Substitutions in a minibinder against a TIGR02444 family protein

Target, a TIGR02444 family protein: MTADFWTWAVKAYGGEGVAAACLSLQDDHGQNVPLLLWAVWLDGPVDEALALKAAELARLWSDEVIVPLRFLRRRLKTALTEGDAAHRLPLREKIKGLELEAERALMAQLVVLENSVKFETNQNVNARTMASLRRVSGAWGEVAPDLALERLTEALIKGQFLGYDGE

Starting binder, 84 residues: SAELARLGANLDTKTPEERRAIEVRVLEVFEEEARALREEAQAKERAGQGGEAGIDEMILKVFSLIYDVDDILHDLAELARADQ

Predicted starting complex, target first:
Amino acid sequence: MTADFWTWAVKAYGGEGVAAACLSLQDDHGQNVPLLLWAVWLDGPVDEALALKAAELARLWSDEVIVPLRFLRRRLKTALTEGDAAHRLPLREKIKGLELEAERALMAQLVVLENSVKFETNQNVNARTMASLRRVSGAWGEVAPDLALERLTEALIKGQFLGYDGE
Amino acid sequence: SAELARLGANLDTKTPEERRAIEVRVLEVFEEEARALREEAQAKERAGQGGEAGIDEMILKVFSLIYDVDDILHDLAELARADQ
């Protein structure tokens, strides 16, 4: 692993098409973006046991910490009392910061989970990435459509975020 | 950003066709602004002005932008369900 997961994820989110694909997976297909990104960041395959452990961790942390913070962020988007913007909007910015820290904390816990086998240099990057995505998507819940997962994979390949070295 | 704020305003007064166009435009604006933030951070790194505090600032700006986009997309999804 040539870069830590958090730093990689932030850079990847700025890549063309990456955030759009992630948000579609989250909002249209009920997926967990930190879990998906963790699966593709790993330098080896995600077997079923690893995927189940990661999905259970992500589910618990998301349901107990991230989702409540996201609810508050969304609730504070509009006024609660007349003229409250001078107080509400700065508070909302702080909630965004806490939501981000909670996402980072999930990612830090996920990176403790290790795969036992690394990818071989001759494996097709698209195919191995799709396999990892399908595995964690299924462990999380209902497997997302291949088209939605391919959109993310193609965006990551286009931006050279998958550790692809052109071999 | 001011453009995202404008795009996300008064969604309940838009037609479904207008909302689909807004969704597309929101994602385009996000791509443009995210690229600009990444390029700014890269320029600071090349000038030797990058540091831990500068990286944290860029990260917060990128994710603040992501969360604003998420809010608009969530609102659009809620309005689509209400139309059923």

The site is mostly helical. Target W6, V10, Y13, A19, L23 and L100 form a largely nonpolar surface beside a basic patch made of R73, R74, K77, R92 and K96. The binder lays helix 3 across both regions, while helix 2 meets the target loop around G17. All structures and effects described here are computational predictions, and none has been confirmed by experiment.

1. The candidate with R38N and I59W is predicted to bind about as well as the starting design, which remains the current lead. Binder R38 hydrogen-bonds to the backbone of target G14, whereas the shorter asparagine hardly reaches the target. Tryptophan at 59 rests on target W6 and V10, as isoleucine does. Both substitutions seem tolerated, although opposing effects could cancel.

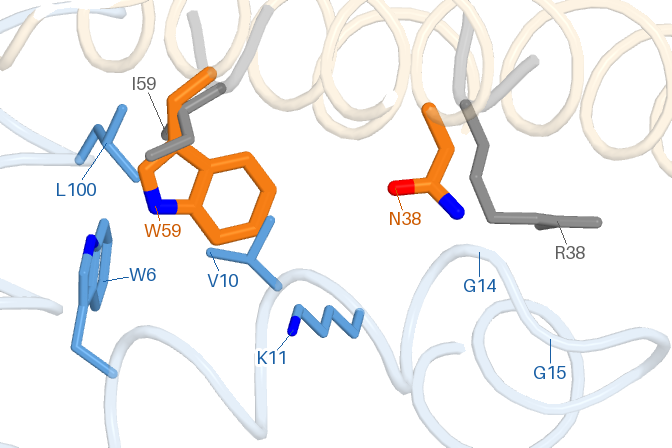
R38N and I59W near target W6, V10, K11 and G14, with old side chains gray, new ones orange and target residues blue. Only one of the repeated predictions is pictured each time, with dashes for its possible hydrogen bonds; a bond that most other predictions lack is treated as absent in the text.

2. With D71W and H74R, the modelled complex seems far more loosely bound. In the lead, binder D71 forms salt bridges with target R73, R74 and R92, and binder H74 lies against target R74. The variant cannot be placed reliably, so its contacts are unknown. Removing an acid and adding a base beside several arginines is plausibly unfavorable.

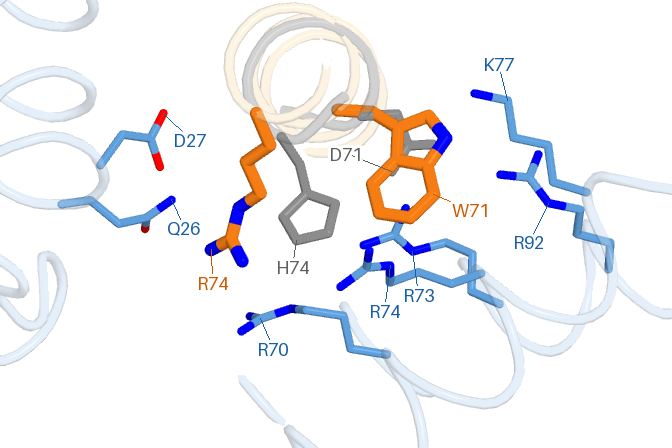
D71W and H74R beside target R73, R74, K77 and R92.

3. The predicted effect of E31R and Y67G on affinity is detrimental. Binder Y67 nestles among target R73, K96, E99 and L100, while glycine only grazes L100 and generally destabilizes helices. Arginine at 31 also gives up the glutamate's hydrogen bond to the backbone of target G17. Either loss could be responsible.

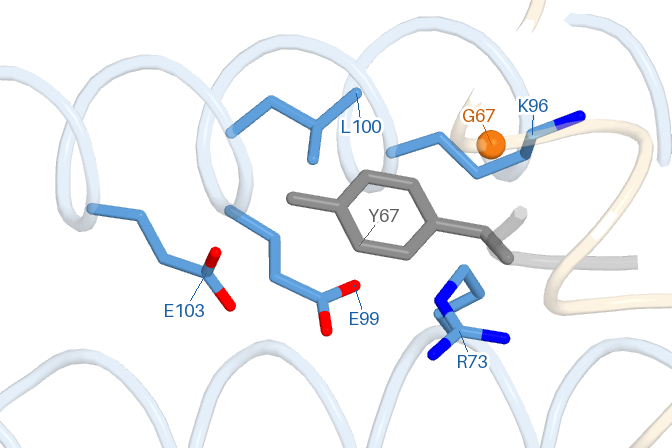
Y67G among target R73, K96, E99 and L100.

4. In the presence of A41Y, predicted binding appears enhanced, and this candidate becomes the current lead. Neither alanine nor tyrosine at this helix 2 position keeps a steady contact with the target. Elsewhere, binder I66 gains target L23, while binder I59 and F63 lose target W6 and V10, respectively. These contacts do not explain the gain.

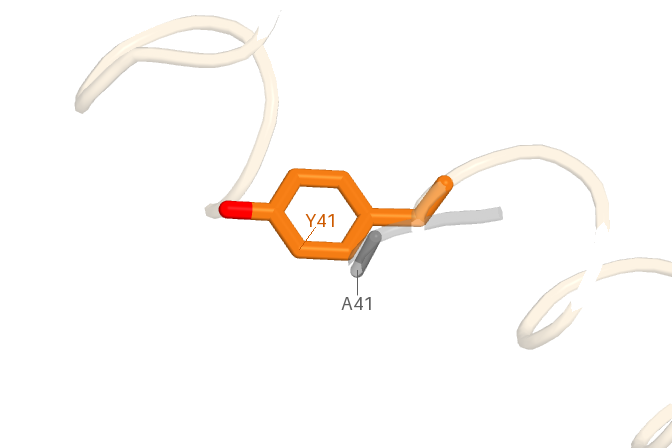
A41Y, with no target residue close enough to be drawn.

5. The E31I and S64T variant is computed to bind far less tightly than the current lead. Binder E31 hydrogen-bonds to the backbone of target G17, and binder S64 to target E93 and K96. Neither replacement holds a lasting contact, and the binder shifts on the target. Isoleucine's side chain cannot hydrogen-bond, and threonine's extra methyl may misplace its hydroxyl, but the two effects cannot be separated.

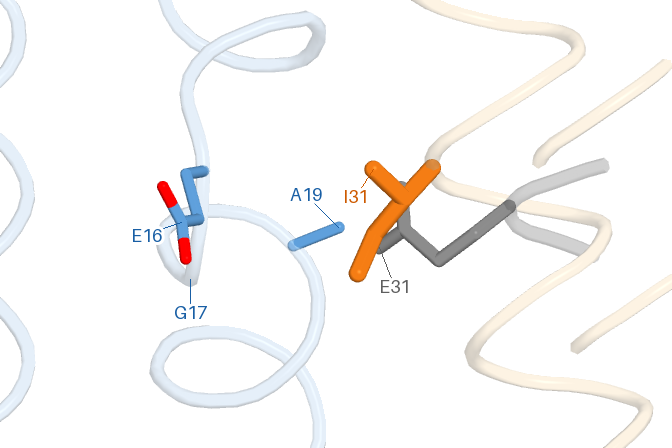
E31I next to target E16, G17 and A19.

6. S64D and D68N in the binder are expected to lower affinity. Aspartate at 64 trades serine's hydrogen bonds for a salt bridge with target K96, but brings a like charge close to target E93. Neutral asparagine at 68 forfeits the salt bridges to target R92 and K96. The new ion pair apparently fails to cover these costs.

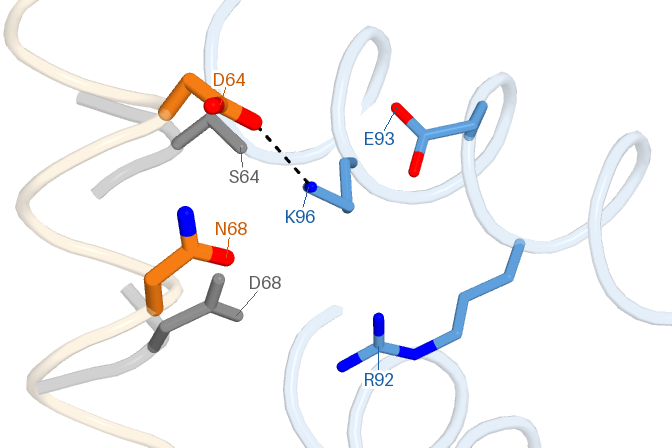
S64D and D68N facing target R92, E93 and K96.

7. As a variant of the current lead, H74D is predicted to be a weaker binder. The histidine leans on and hydrogen-bonds to target R74. Aspartate stays against that arginine and pairs with target R70, but also approaches target D27, and the binder changes position. Repulsion from that acid and the lost hydrogen bond may outweigh the added salt bridges.

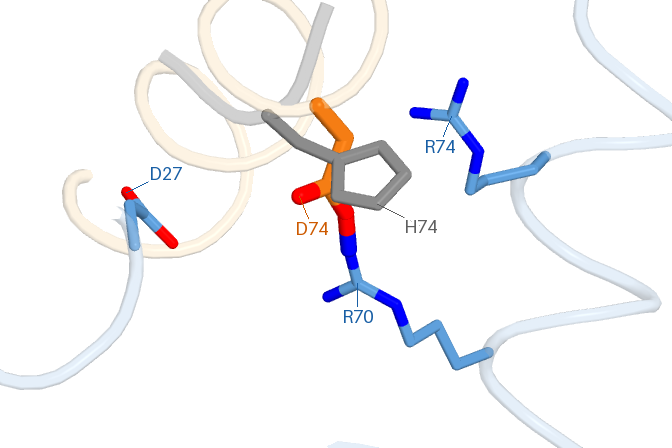
H74D with target D27, R70 and R74.

8. With D71H, the predicted complex seems much more loosely bound. Histidine touches target R74 and hydrogen-bonds to target K77, but the aspartate's salt bridges to target R73, R74 and R92 all disappear. Because this substitution comes alone, it shows that position 71 matters, probably because a mostly neutral ring cannot offset the clustered positive charge.

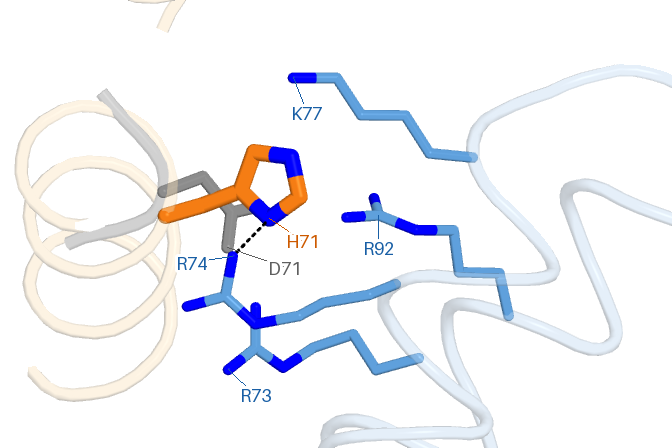
D71H amid target R73, R74, K77 and R92.

9. The expected effect of D70Y on affinity is detrimental. Binder D70 forms salt bridges with target R73 and R74 and a hydrogen bond with target Q26, despite lying near the acidic target D27. Tyrosine keeps contact with target L23 and hydrogen-bonds to D27, but cannot form ion pairs. The aspartate's attractions seem worth more than relief from that repulsion.

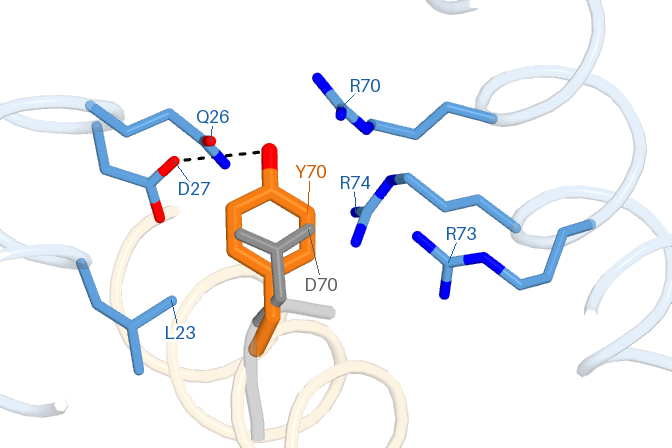
D70Y near target L23, Q26, D27, R73 and R74.

10. In the presence of M58Y and V62L, modelled binding appears enhanced, and both join A41Y in the current lead. Neither original helix 3 residue touches the target consistently in the previous lead. Leucine now settles against target G14, tyrosine brushes the same glycine, and binder F63 regains target V10. Glycine leaves open space on a helix surface that larger side chains may fill, though neither substitution can be credited alone.

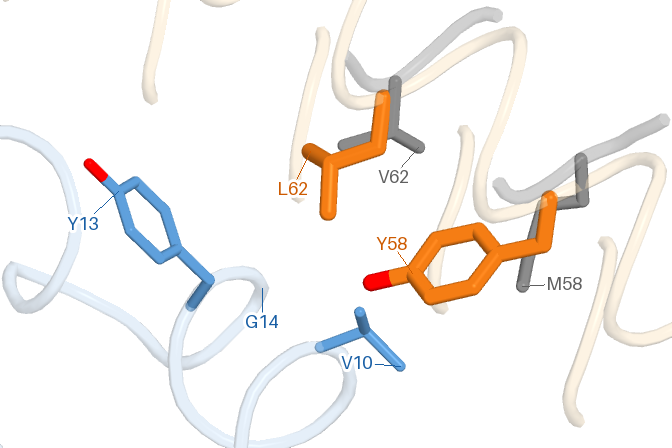
M58Y and V62L over target V10, Y13 and G14.

11. The Y58E and D71E variant is predicted to bind far less tightly than the current lead. Glutamate at 58 loses the tyrosine's light touch on target G14, and binder L62 leaves that glycine too. Glutamate at 71 keeps salt bridges to target R73 and R92, but not R74. A charge beside the nonpolar surface, an overlong acid at 71, or both could account for the drop.

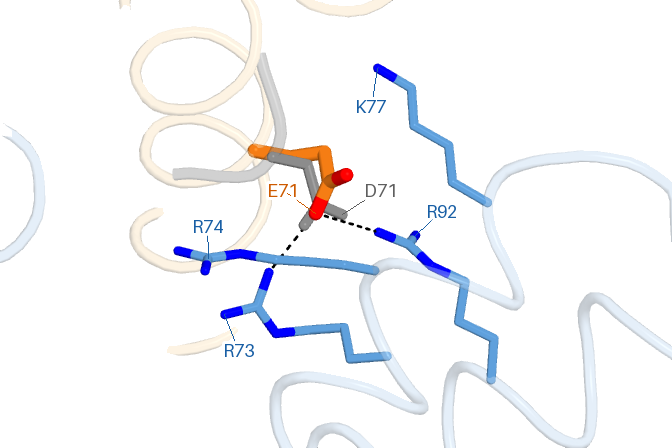
D71E beside target R73, R74, K77 and R92.

12. F63L in the binder is expected to lower affinity sharply. The phenylalanine spans target V10, Y13 and L100, whereas leucine reaches only L100. Both side chains are hydrophobic, so the ring's breadth and shape are probably what let it connect these parts of the target.

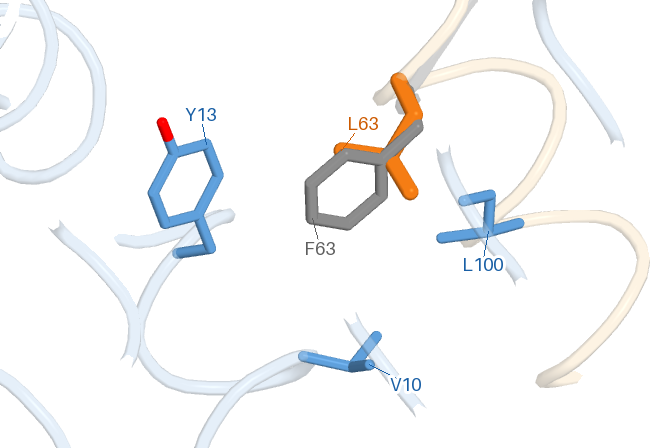
F63L against target V10, Y13 and L100.

13. As a variant of the current lead, S64Q is a much weaker binder in the prediction. Serine's hydrogen bond to target K96 disappears, and glutamine only skims target E93. Binder D68 also loses its salt bridge to target R92, and binder I66 and D70 lose target L23. Together with the threonine and aspartate candidates, this suggests a close approach that suits little beyond serine.

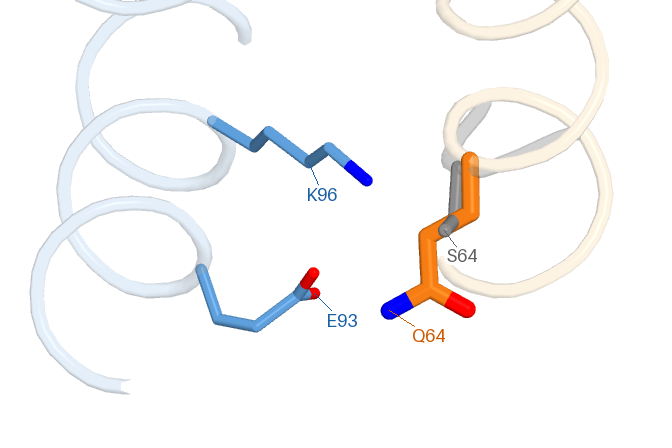
S64Q next to target E93 and K96.

14. With E31Q and Y67Q, the computed complex seems more loosely bound. Glutamine at 67 still meets target R73 and K96 and hydrogen-bonds to target E99, but lacks the tyrosine's contacts with target L100. Glutamine at 31 loses the hydrogen bond to target G17. Polar contacts may be a poor exchange for aromatic packing, although the two positions again change together.

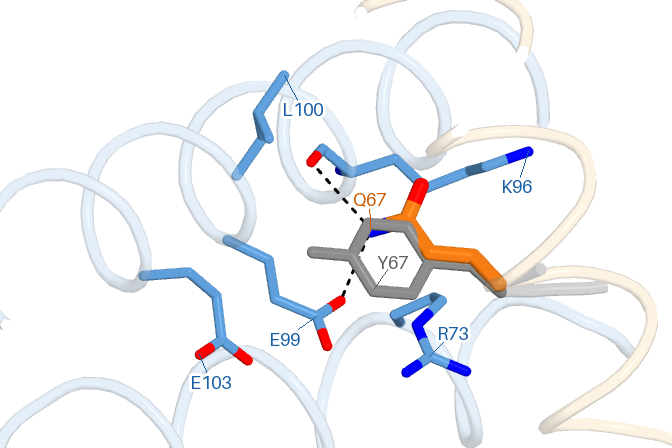
Y67Q among target R73, K96, E99 and L100.

15. The predicted effect of I59A and D75E on affinity is strongly beneficial, and both enter the current lead. Alanine at 59 retains contact with target V10, and glutamate at 75 retains the salt bridge to target K77. New contacts arise elsewhere: the backbone of binder G8 hydrogen-bonds to target K77, while binder Y41 rests on target K11 and binder E45 pairs with its charge. A few others lapse, including binder D71's salt bridge to target R74. The altered side-chain lengths may let the helices seat better, but each substitution's share is unknown.

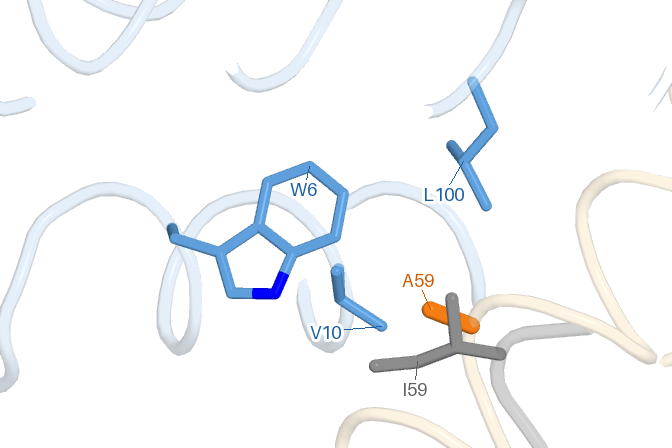
I59A near target W6, V10 and L100.

The best design overall carries A41Y, M58Y, I59A, V62L and D75E, and is predicted to bind far more tightly than the start.

Final binder: SAELARLGANLDTKTPEERRAIEVRVLEVFEEEARALREEYQAKERAGQGGEAGIDEYALKLFSLIYDVDDILHELAELARADQ

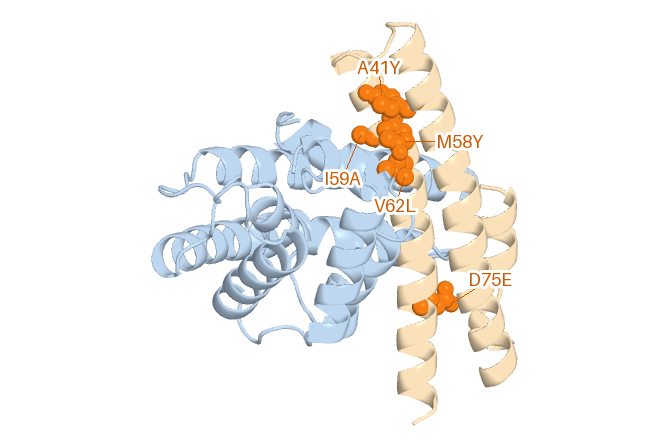
The whole final complex, with the target pale blue, the binder pale orange and side chains that differ from the start as orange spheres.

Against this target, the predictions favor a helix that is nonpolar along one stretch and acidic along the next. Single substitutions give the clearest support for an aromatic ring at binder position 63, a small serine at 64, aspartates at 70 and 71 facing the target's arginines, and histidine over aspartate at 74. Paired substitutions suggest, less firmly, keeping binder E31 at the target loop, Y67 against target L100, and D68 at the basic patch.

The predictions also favor binder Y58 with L62, A59 with E75, and tyrosine at 41. They disfavor removing acids from the face that meets the basic patch, enlarging binder position 64, shrinking position 63, and placing new acids near target D27 or E93, even when doing so adds a salt bridge.